Engineer: The target, an MntA family adenylyltransferase antitoxin from Lysinibacillus, has a helix phenylalanine that meets several side chains of our 68-residue minibinder.

The target sequence is MQRNWQKVVVEKLATAVKPAFVIVFGYYARGSAREDSDLDIAYFADKPLSSYERFLLAGEIAQACNVDIDLVDMKTVDTVFAAQIFSSGMVIDR

The binder starts as NLIPLGVDFSGLTQAQADSALAHIVKAIADILADPEKRKKHMDGGEYIKADVLKEIIREAREKAIAEN

In silico complex, binder last:
Amino acid sequence: MQRNWQKVVVEKLATAVKPAFVIVFGYYARGSAREDSDLDIAYFADKPLSSYERFLLAGEIAQACNVDIDLVDMKTVDTVFAAQIFSSGMVIDR
Amino acid sequence: NLIPLGVDFSGLTQAQADSALAHIVKAIADILADPEKRKKHMDGGEYIKADVLKEIIREAREKAIAEN
């Protein structure tokens, strides 16, 4: 995985959607990630992306970071998922 | 830097969780819509400050509990 992956994620998302915040959740946030773990990223932005556009963006970030990316739009998740992200997630601070 | 959000929603009813999320979305929207709030609560006009986001979530949880 790319050593500066937080910076890369932030820069790619800023270019694509200009998010108000970016949260890491899942195994990477819990400190239990393995070699094959996805990097789970949630963002909040006014600019909408289709599911296909988000899939392509996730692929672009994955190539740049050399790790599989699961990219989540906070405006489209249900309450249970949002609660998990806010409870266990870590916000990327510049 | 990764900063934990750390606000535990596990004890909330569905109604409380729904209310908390609505409060969070509204608080973020209010900041984004108001130039004065953007200046105060966002780094360089780009990202909401981490401590501000944590407080928004914490307050929303407390409001949601109080409403029920």
């Amino acid at each position: 995985m790319q050593r500066n992956w937080q910076k890369v994620v932030v820069e790619k998302l800023a270019t694509a959607v200009k998010p108000a915040f970016v949260i890491v959740f899942g195994y990477y946030a819990r400190g239990s990630a393995r070699e094959d773990s996805d990097l789970d990223i949630a963002y909040f932005a006014d600019k909408p992306l289709s599911s296909y556009e988000r899939f392509l963006l996730a692929g672009e970030i994955a190539q740049a970071c050399n790790v599989d990316i699961d990219l989540v739009d906070m405006k489209t998740v249900d309450t249970v998922f949002a609660a998990q992200i806010f409870s266990s997630g870590m916000v990327i601070d510049r | 830097n990764l900063i934990p959000l750390g606000v535990d929603f596990s004890g909330l009813t569905q109604a409380q969780a729904d209310s908390a999320l609505a409060h969070i979305v509204k608080a973020i929207a209010d900041i984004l819509a108001d130039p004065e709030k953007r200046k105060k609560h966002m780094d360089g006009g780009e990202y909401i400050k981490a401590d501000v986001l944590k407080e928004i979530i914490r307050e929303a949880r407390e409001k949601a509990i109080a409403e029920n």

How do the two fit together?

Analyst: That residue is the target's Phe86. The binder's N-terminal loop runs along the target strand around Val91, while its helices cover Thr79, Phe86, Phe21 and Phe44. All structures here are models, so every effect on binding is a prediction, not a measurement.

Engineer: What does the replacement I3W do in that N-terminal loop?

Analyst: Predicted binding is much weaker. The binder's Ile3 packs against the target's Val91 and Asp93 and makes a backbone hydrogen bond with Val91. Tryptophan keeps no stable contact and the binder docks differently, perhaps because the ring is too bulky to lie along the strand.

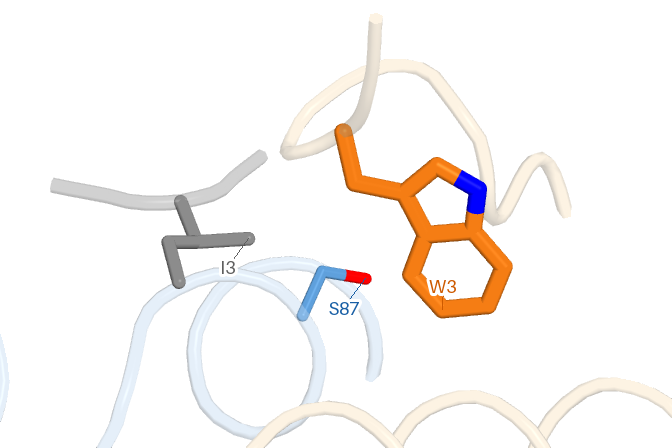
I3W near target Ser87, with the old binder overlaid on the new pose; the old side chain is gray, the new one orange and target residues blue. These views use one predicted model apiece and draw its polar contacts as dashes; the text follows the consensus of the predictions, so the two can differ.

Engineer: And A17L, in the first helix?

Analyst: It is predicted to be beneficial and becomes the parent. Alanine only grazes the target's Thr79, whereas leucine also reaches Val80 and Ala83. These contacts are light, but covering more nonpolar surface may account for the gain.

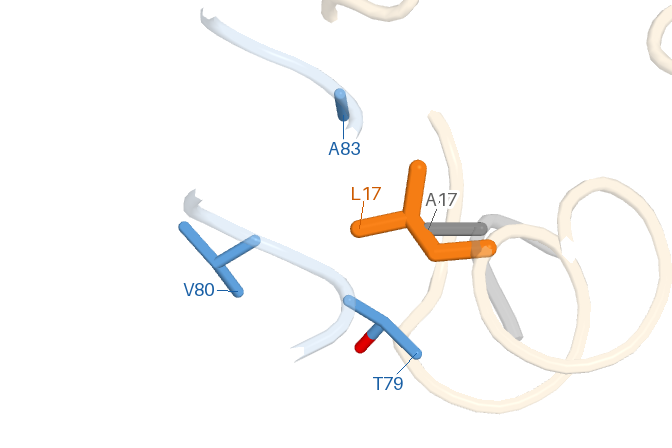
A17L beside target Thr79, Val80 and Ala83.

Engineer: The next round combines L5E/F9W/L21F. How does it fare?

Analyst: Predicted affinity is far lower, so the parent stays. The pose changes, and Glu5 loses leucine's contacts with the target's Ile23, Phe86, Gly89 and Val91. Trp9 still rests on Ala83, and Phe21 of the binder extends from Thr79 to Ala82, Ala83 and Phe86. A charge in leucine's hydrophobic site is a plausible cause, but this round cannot separate the replacements.

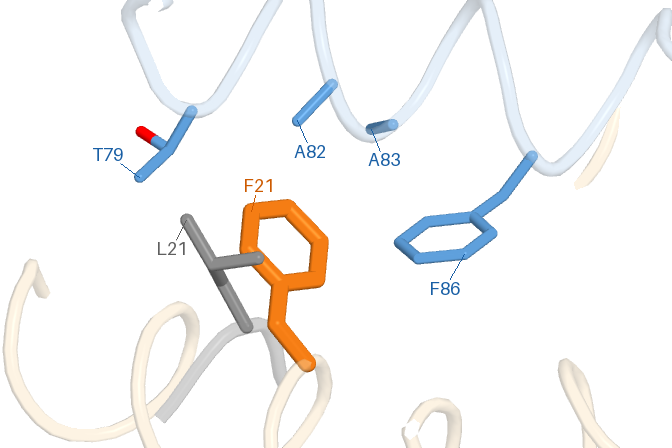
L21F with target Thr79, Ala82, Ala83 and Phe86.

Engineer: What about D18A, in the first helix?

Analyst: It is predicted to be neutral and is not kept. Aspartate's hydrogen bond to the target's Thr79 gives way to a faint touch, suggesting that the bond contributes little.

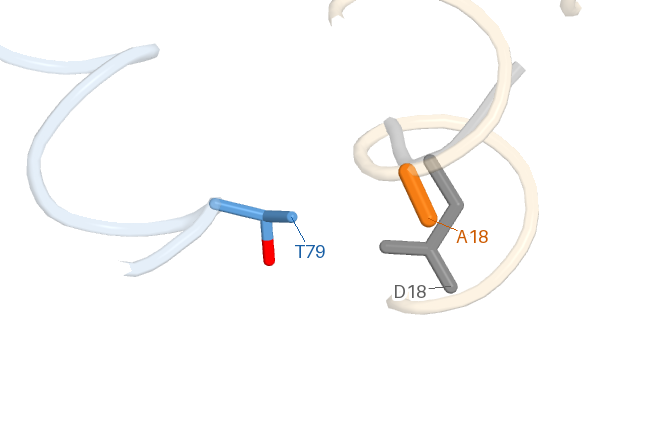
D18A next to target Thr79.

Engineer: Back in the loop, what happens with I3P?

Analyst: It is predicted to be strongly deleterious. Proline has no amide hydrogen to donate, and the backbone bond to the target's Val91 disappears, along with packing on Asp93. The binder's Asn1 also loses its bonds to Gln6 and Asp93. With tryptophan's result, this suggests the position needs to sit closely against the strand.

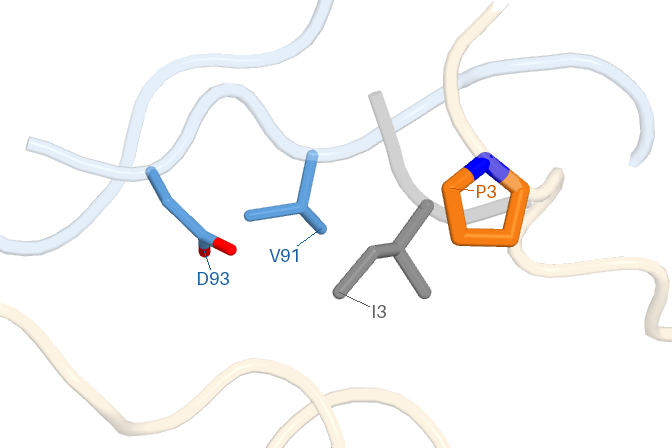
I3P with target Val91 and Asp93.

Engineer: And its neighbor, with L2Y?

Analyst: Predicted binding is far weaker. Tyrosine meets the same target residues as leucine, Trp5, Gln6, Val24, Met90 and Ile92, and adds a hydrogen bond to Gln6. The contacts don't explain the loss.

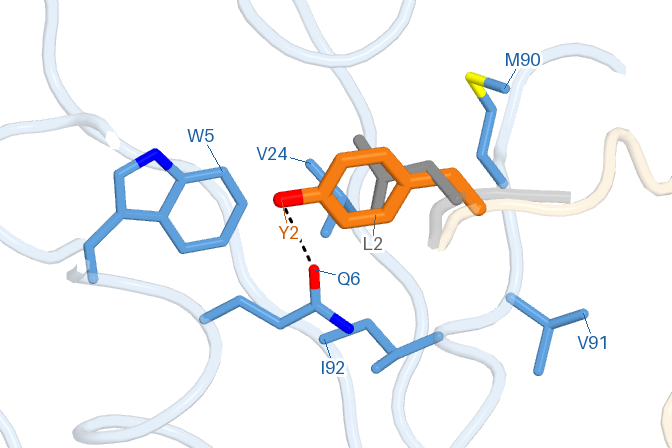
L2Y among target Trp5, Gln6, Val24, Met90, Val91 and Ile92.

Engineer: What does L5Q do?

Analyst: Predicted affinity drops sharply. Glutamine loses leucine's packing and its backbone bond to the target's Gly89, and the binder shifts pose. Glutamate lost the same contacts, so this hydrophobic patch seems to reject polar side chains, charged or not.

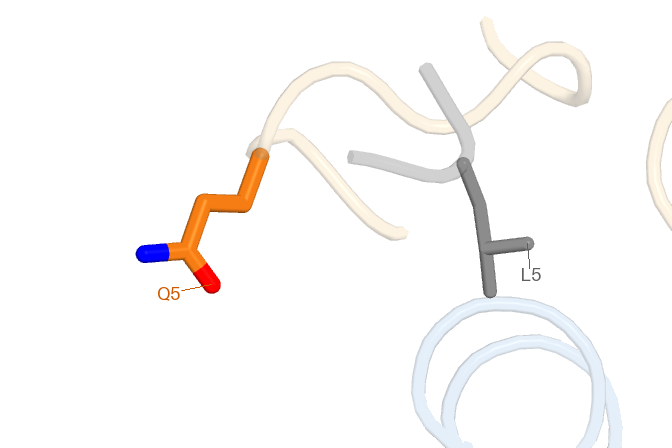
L5Q, with the old binder overlaid on the new pose and no target residue near enough to draw.

Engineer: How does F9W behave alone?

Analyst: Predicted binding is about the same, and the parent stands. Tryptophan keeps phenylalanine's packing on the target's Ala83, hydrogen-bonds to its backbone and reaches Phe86, while the binder's Leu5 loses packing on Gly89. So F9W alone probably doesn't explain the earlier combination's loss.

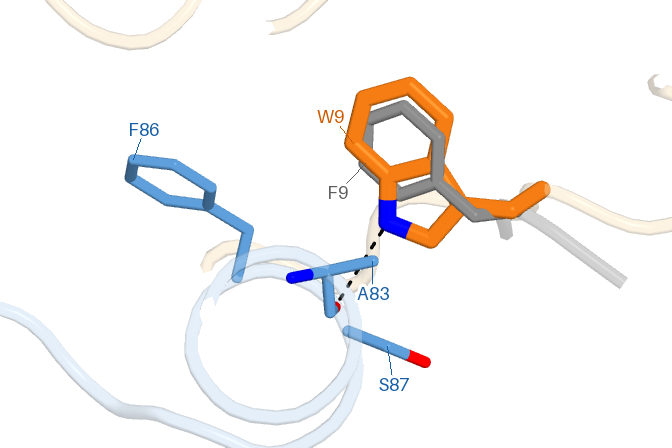
F9W with target Ala83, Phe86 and Ser87.

Engineer: And P4H, in the same loop?

Analyst: That is predicted to be neutral and is left out. Histidine lies against the target's Met90 as proline does, so proline's rigidity seems unnecessary here.

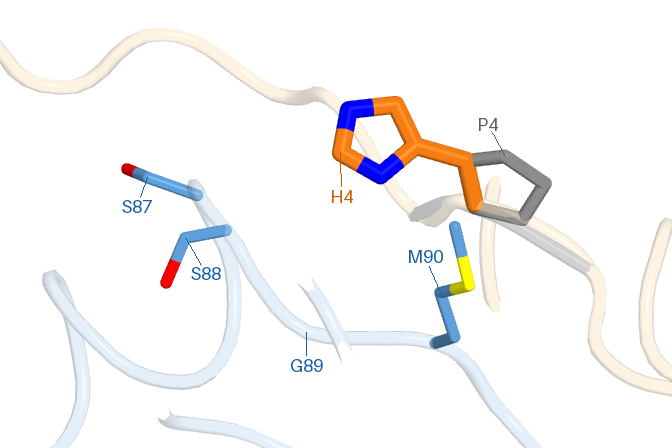
P4H near target Ser87, Ser88, Gly89 and Met90.

Engineer: What comes of L21I, in the first helix?

Analyst: Predicted affinity is higher, making this the new parent. Leucine packs on the target's Thr79, while isoleucine also engages Ala82, Ala83 and Phe86. Its branching may suit this helix face. Phenylalanine reached the same residues, but its own effect was never isolated.

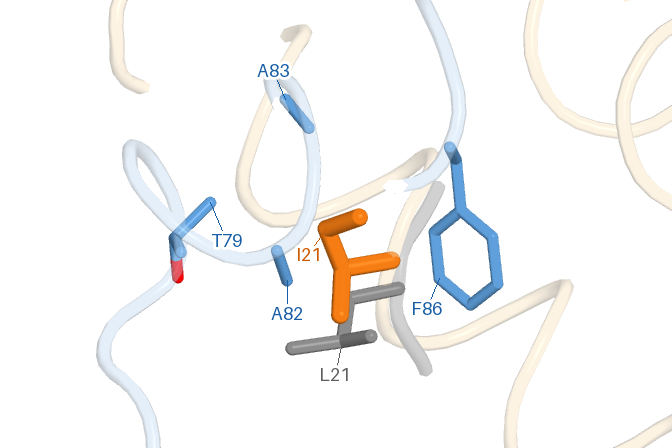
L21I against target Thr79, Ala82, Ala83 and Phe86.

Engineer: What about V25F/H41Y/I48H, spread over the three helices?

Analyst: Together they are predicted to be beneficial, and all pass into the parent. Val25 and His41 had no lasting contact. Now Phe25 packs against the target's Phe44, Met74 and Phe86, and Tyr41 rests on Ala20 and hydrogen-bonds to its backbone. His48 gives up isoleucine's packing and backbone bond with Ala20. The new aromatic contacts may outweigh that loss, though no replacement can be credited individually.

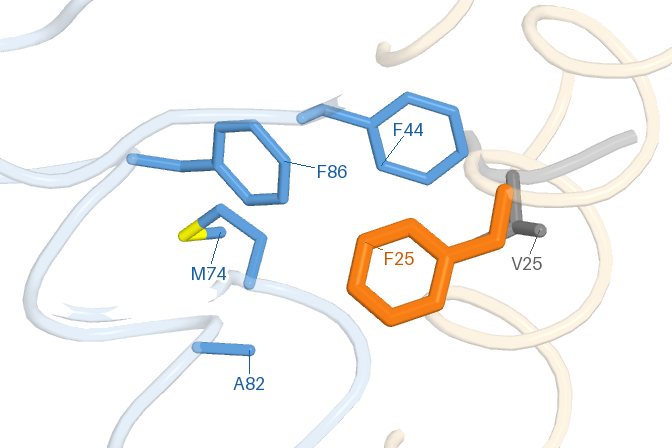
V25F with target Phe44, Met74, Ala82 and Phe86.

Engineer: Returning to position 18, how does D18L do?

Analyst: Predicted binding is much weaker. Leucine keeps the packing on the target's Thr79 without the hydrogen bond, and the binder's Val7 loses its hold on Phe86 and Ser87. Since alanine was tolerated, hydrophobic bulk is a likelier cause than the missing bond.

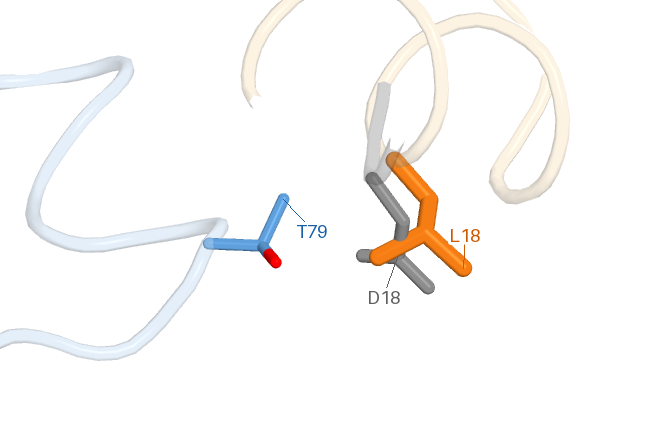
D18L beside target Thr79.

Engineer: And N1Q, at the N-terminus?

Analyst: Predicted affinity is essentially unchanged, so asparagine stays. The backbone bond to the target's Gln6 gives way to glancing contacts with Gln6, Val91, Ile92 and Asp93, suggesting a forgiving chain end.

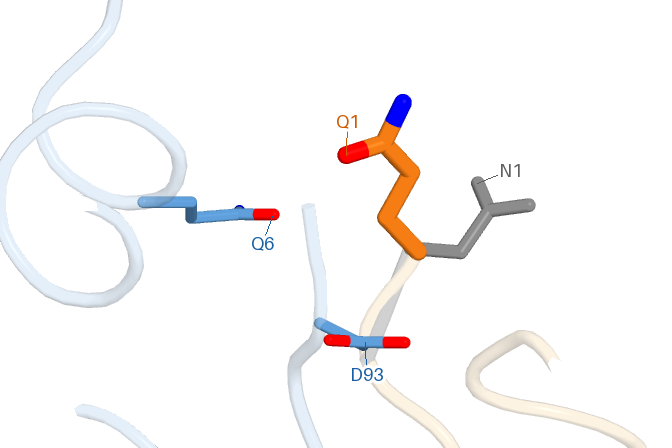
N1Q near target Gln6 and Asp93.

Engineer: What does G45P do, in the loop before the third helix?

Analyst: It is predicted to be neutral and is not adopted. Glycine only brushes the target's Asp93, and proline has no persistent contact. The binder's Lys49 loses its salt bridge to Asp93 while Asn1 gains a backbone bond there, which may compensate.

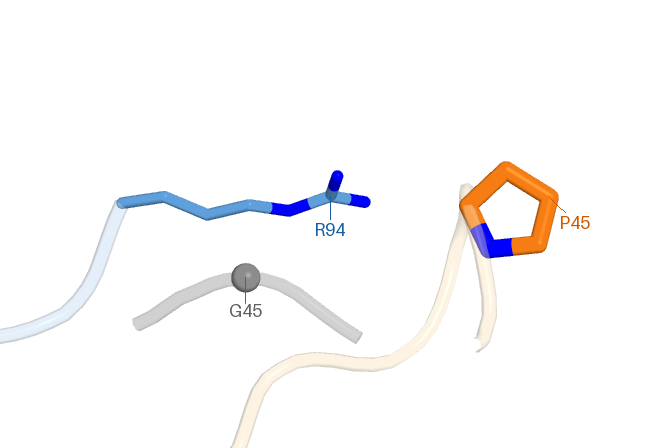
G45P near target Arg94, with the old binder overlaid on the new pose.

Engineer: And I57E, within that helix?

Analyst: This is predicted to be highly deleterious. Isoleucine packs on the target's Phe86, and glutamate loses that contact. A carboxylate is probably a poor partner for the nonpolar cluster around that ring.

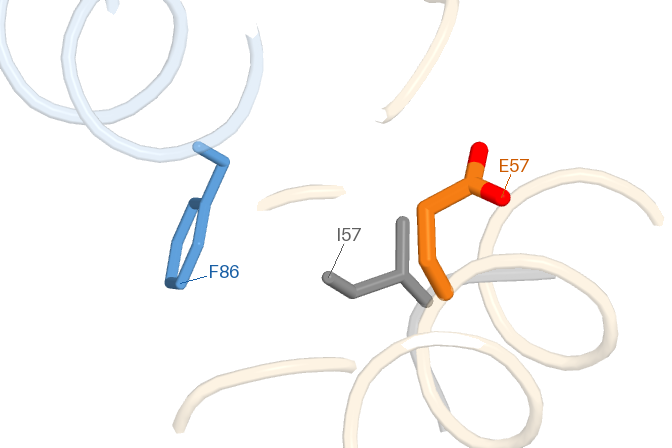
I57E with target Phe86.

Engineer: How does D18G compare?

Analyst: Predicted binding holds level, and the parent is retained. Glycine scarcely reaches the target's Thr79, again suggesting that aspartate's hydrogen bond is dispensable. The binder's Val7 loses the same contacts as with D18L, so that change alone doesn't explain leucine's result.

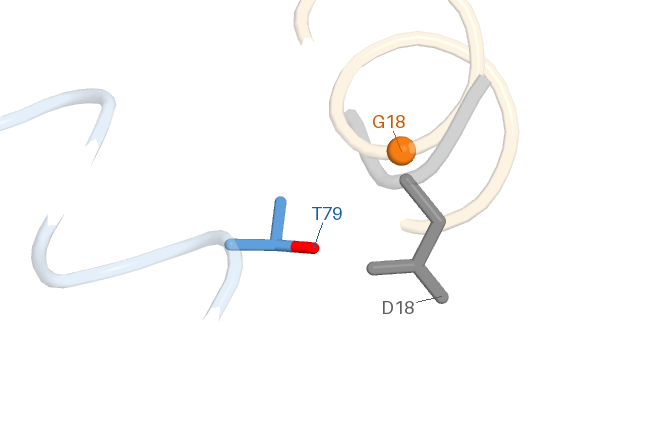
D18G next to target Thr79.

Engineer: What happens with D18Y/Y41K/M42S?

Analyst: Predicted affinity is lower, so none is kept. Tyr18 packs on the target's Thr79 without the hydrogen bond. In the second helix, Lys41 loses tyrosine's packing and bond to Ala20, and Ser42 loses methionine's slight contacts with Lys18, Pro19, Ala20 and Arg94. Either bulk at position 18 or the lost contacts could be responsible.

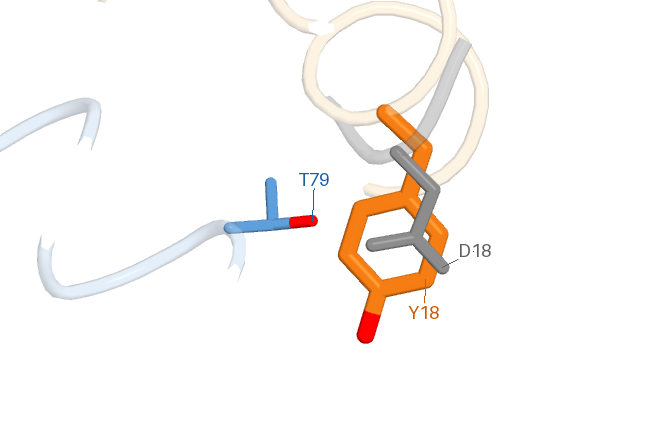
D18Y beside target Thr79.

Engineer: And L2Y/I24W/G45Y?

Analyst: Predicted binding is far weaker. Tyr2 keeps leucine's partners and adds the target's Trp5, while Tyr45 loses glycine's faint touch on Asp93. Trp24 extends from Phe86 to Phe21, Phe44 and Met74, but the binder's Val7 and Phe25 lose Phe86, possibly through crowding. L2Y was deleterious alone on an earlier parent, so it may be sufficient here.

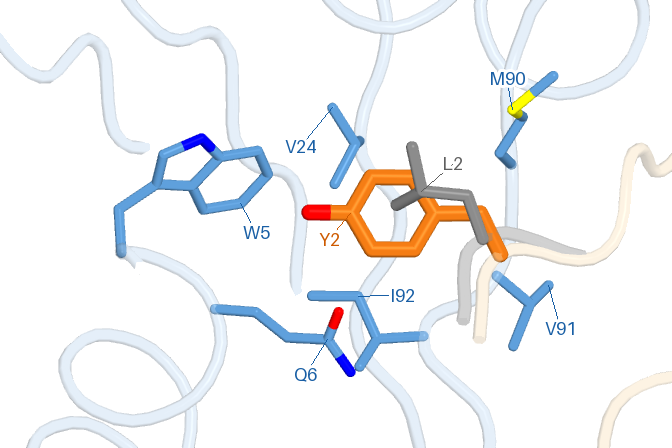
L2Y with target Trp5, Gln6, Val24, Met90, Val91 and Ile92.

Engineer: Which design comes out best overall?

Analyst: The one carrying A17L/L21I/V25F/H41Y/I48H. Its predicted binding is much stronger than the starting design's, and its interface is modeled with confidence.

Its sequence is NLIPLGVDFSGLTQAQLDSAIAHIFKAIADILADPEKRKKYMDGGEYHKADVLKEIIREAREKAIAEN

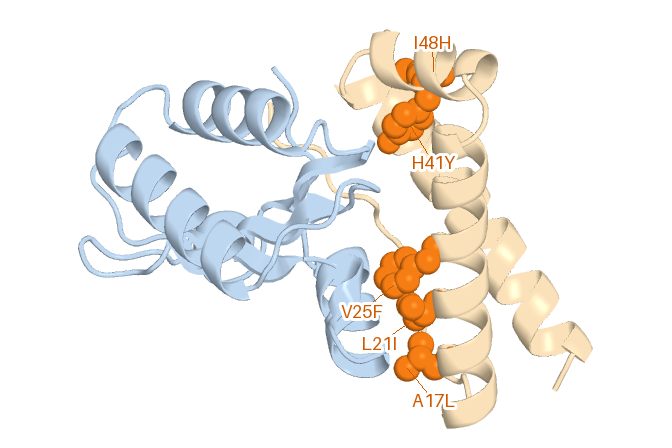
The final complex, with the target pale blue, the binder pale orange and side chains that differ from the start as orange spheres.

Engineer: So what does this target want from a binder?

Analyst: The predictions favor a hydrophobic cluster around the target's Phe86, including the binder's Leu5, Ile21 and Ile57, with Leu17 covering Thr79, Val80 and Ala83. They also favor the combination that places the binder's Phe25 against Phe44 and Met74, and Tyr41 against Ala20. In the N-terminal loop they prefer aliphatic side chains: Leu2 beside the target's Met90 and Ile92, and Ile3 with its backbone bonded to Val91.

Binder positions 1, 4, 9 and 45 tolerate the single replacements tried, and position 18 accepts aspartate or something smaller. The predictions argue against polar side chains at 5, a negative charge at 57, proline or tryptophan at 3, tyrosine at 2 and hydrophobic bulk at 18.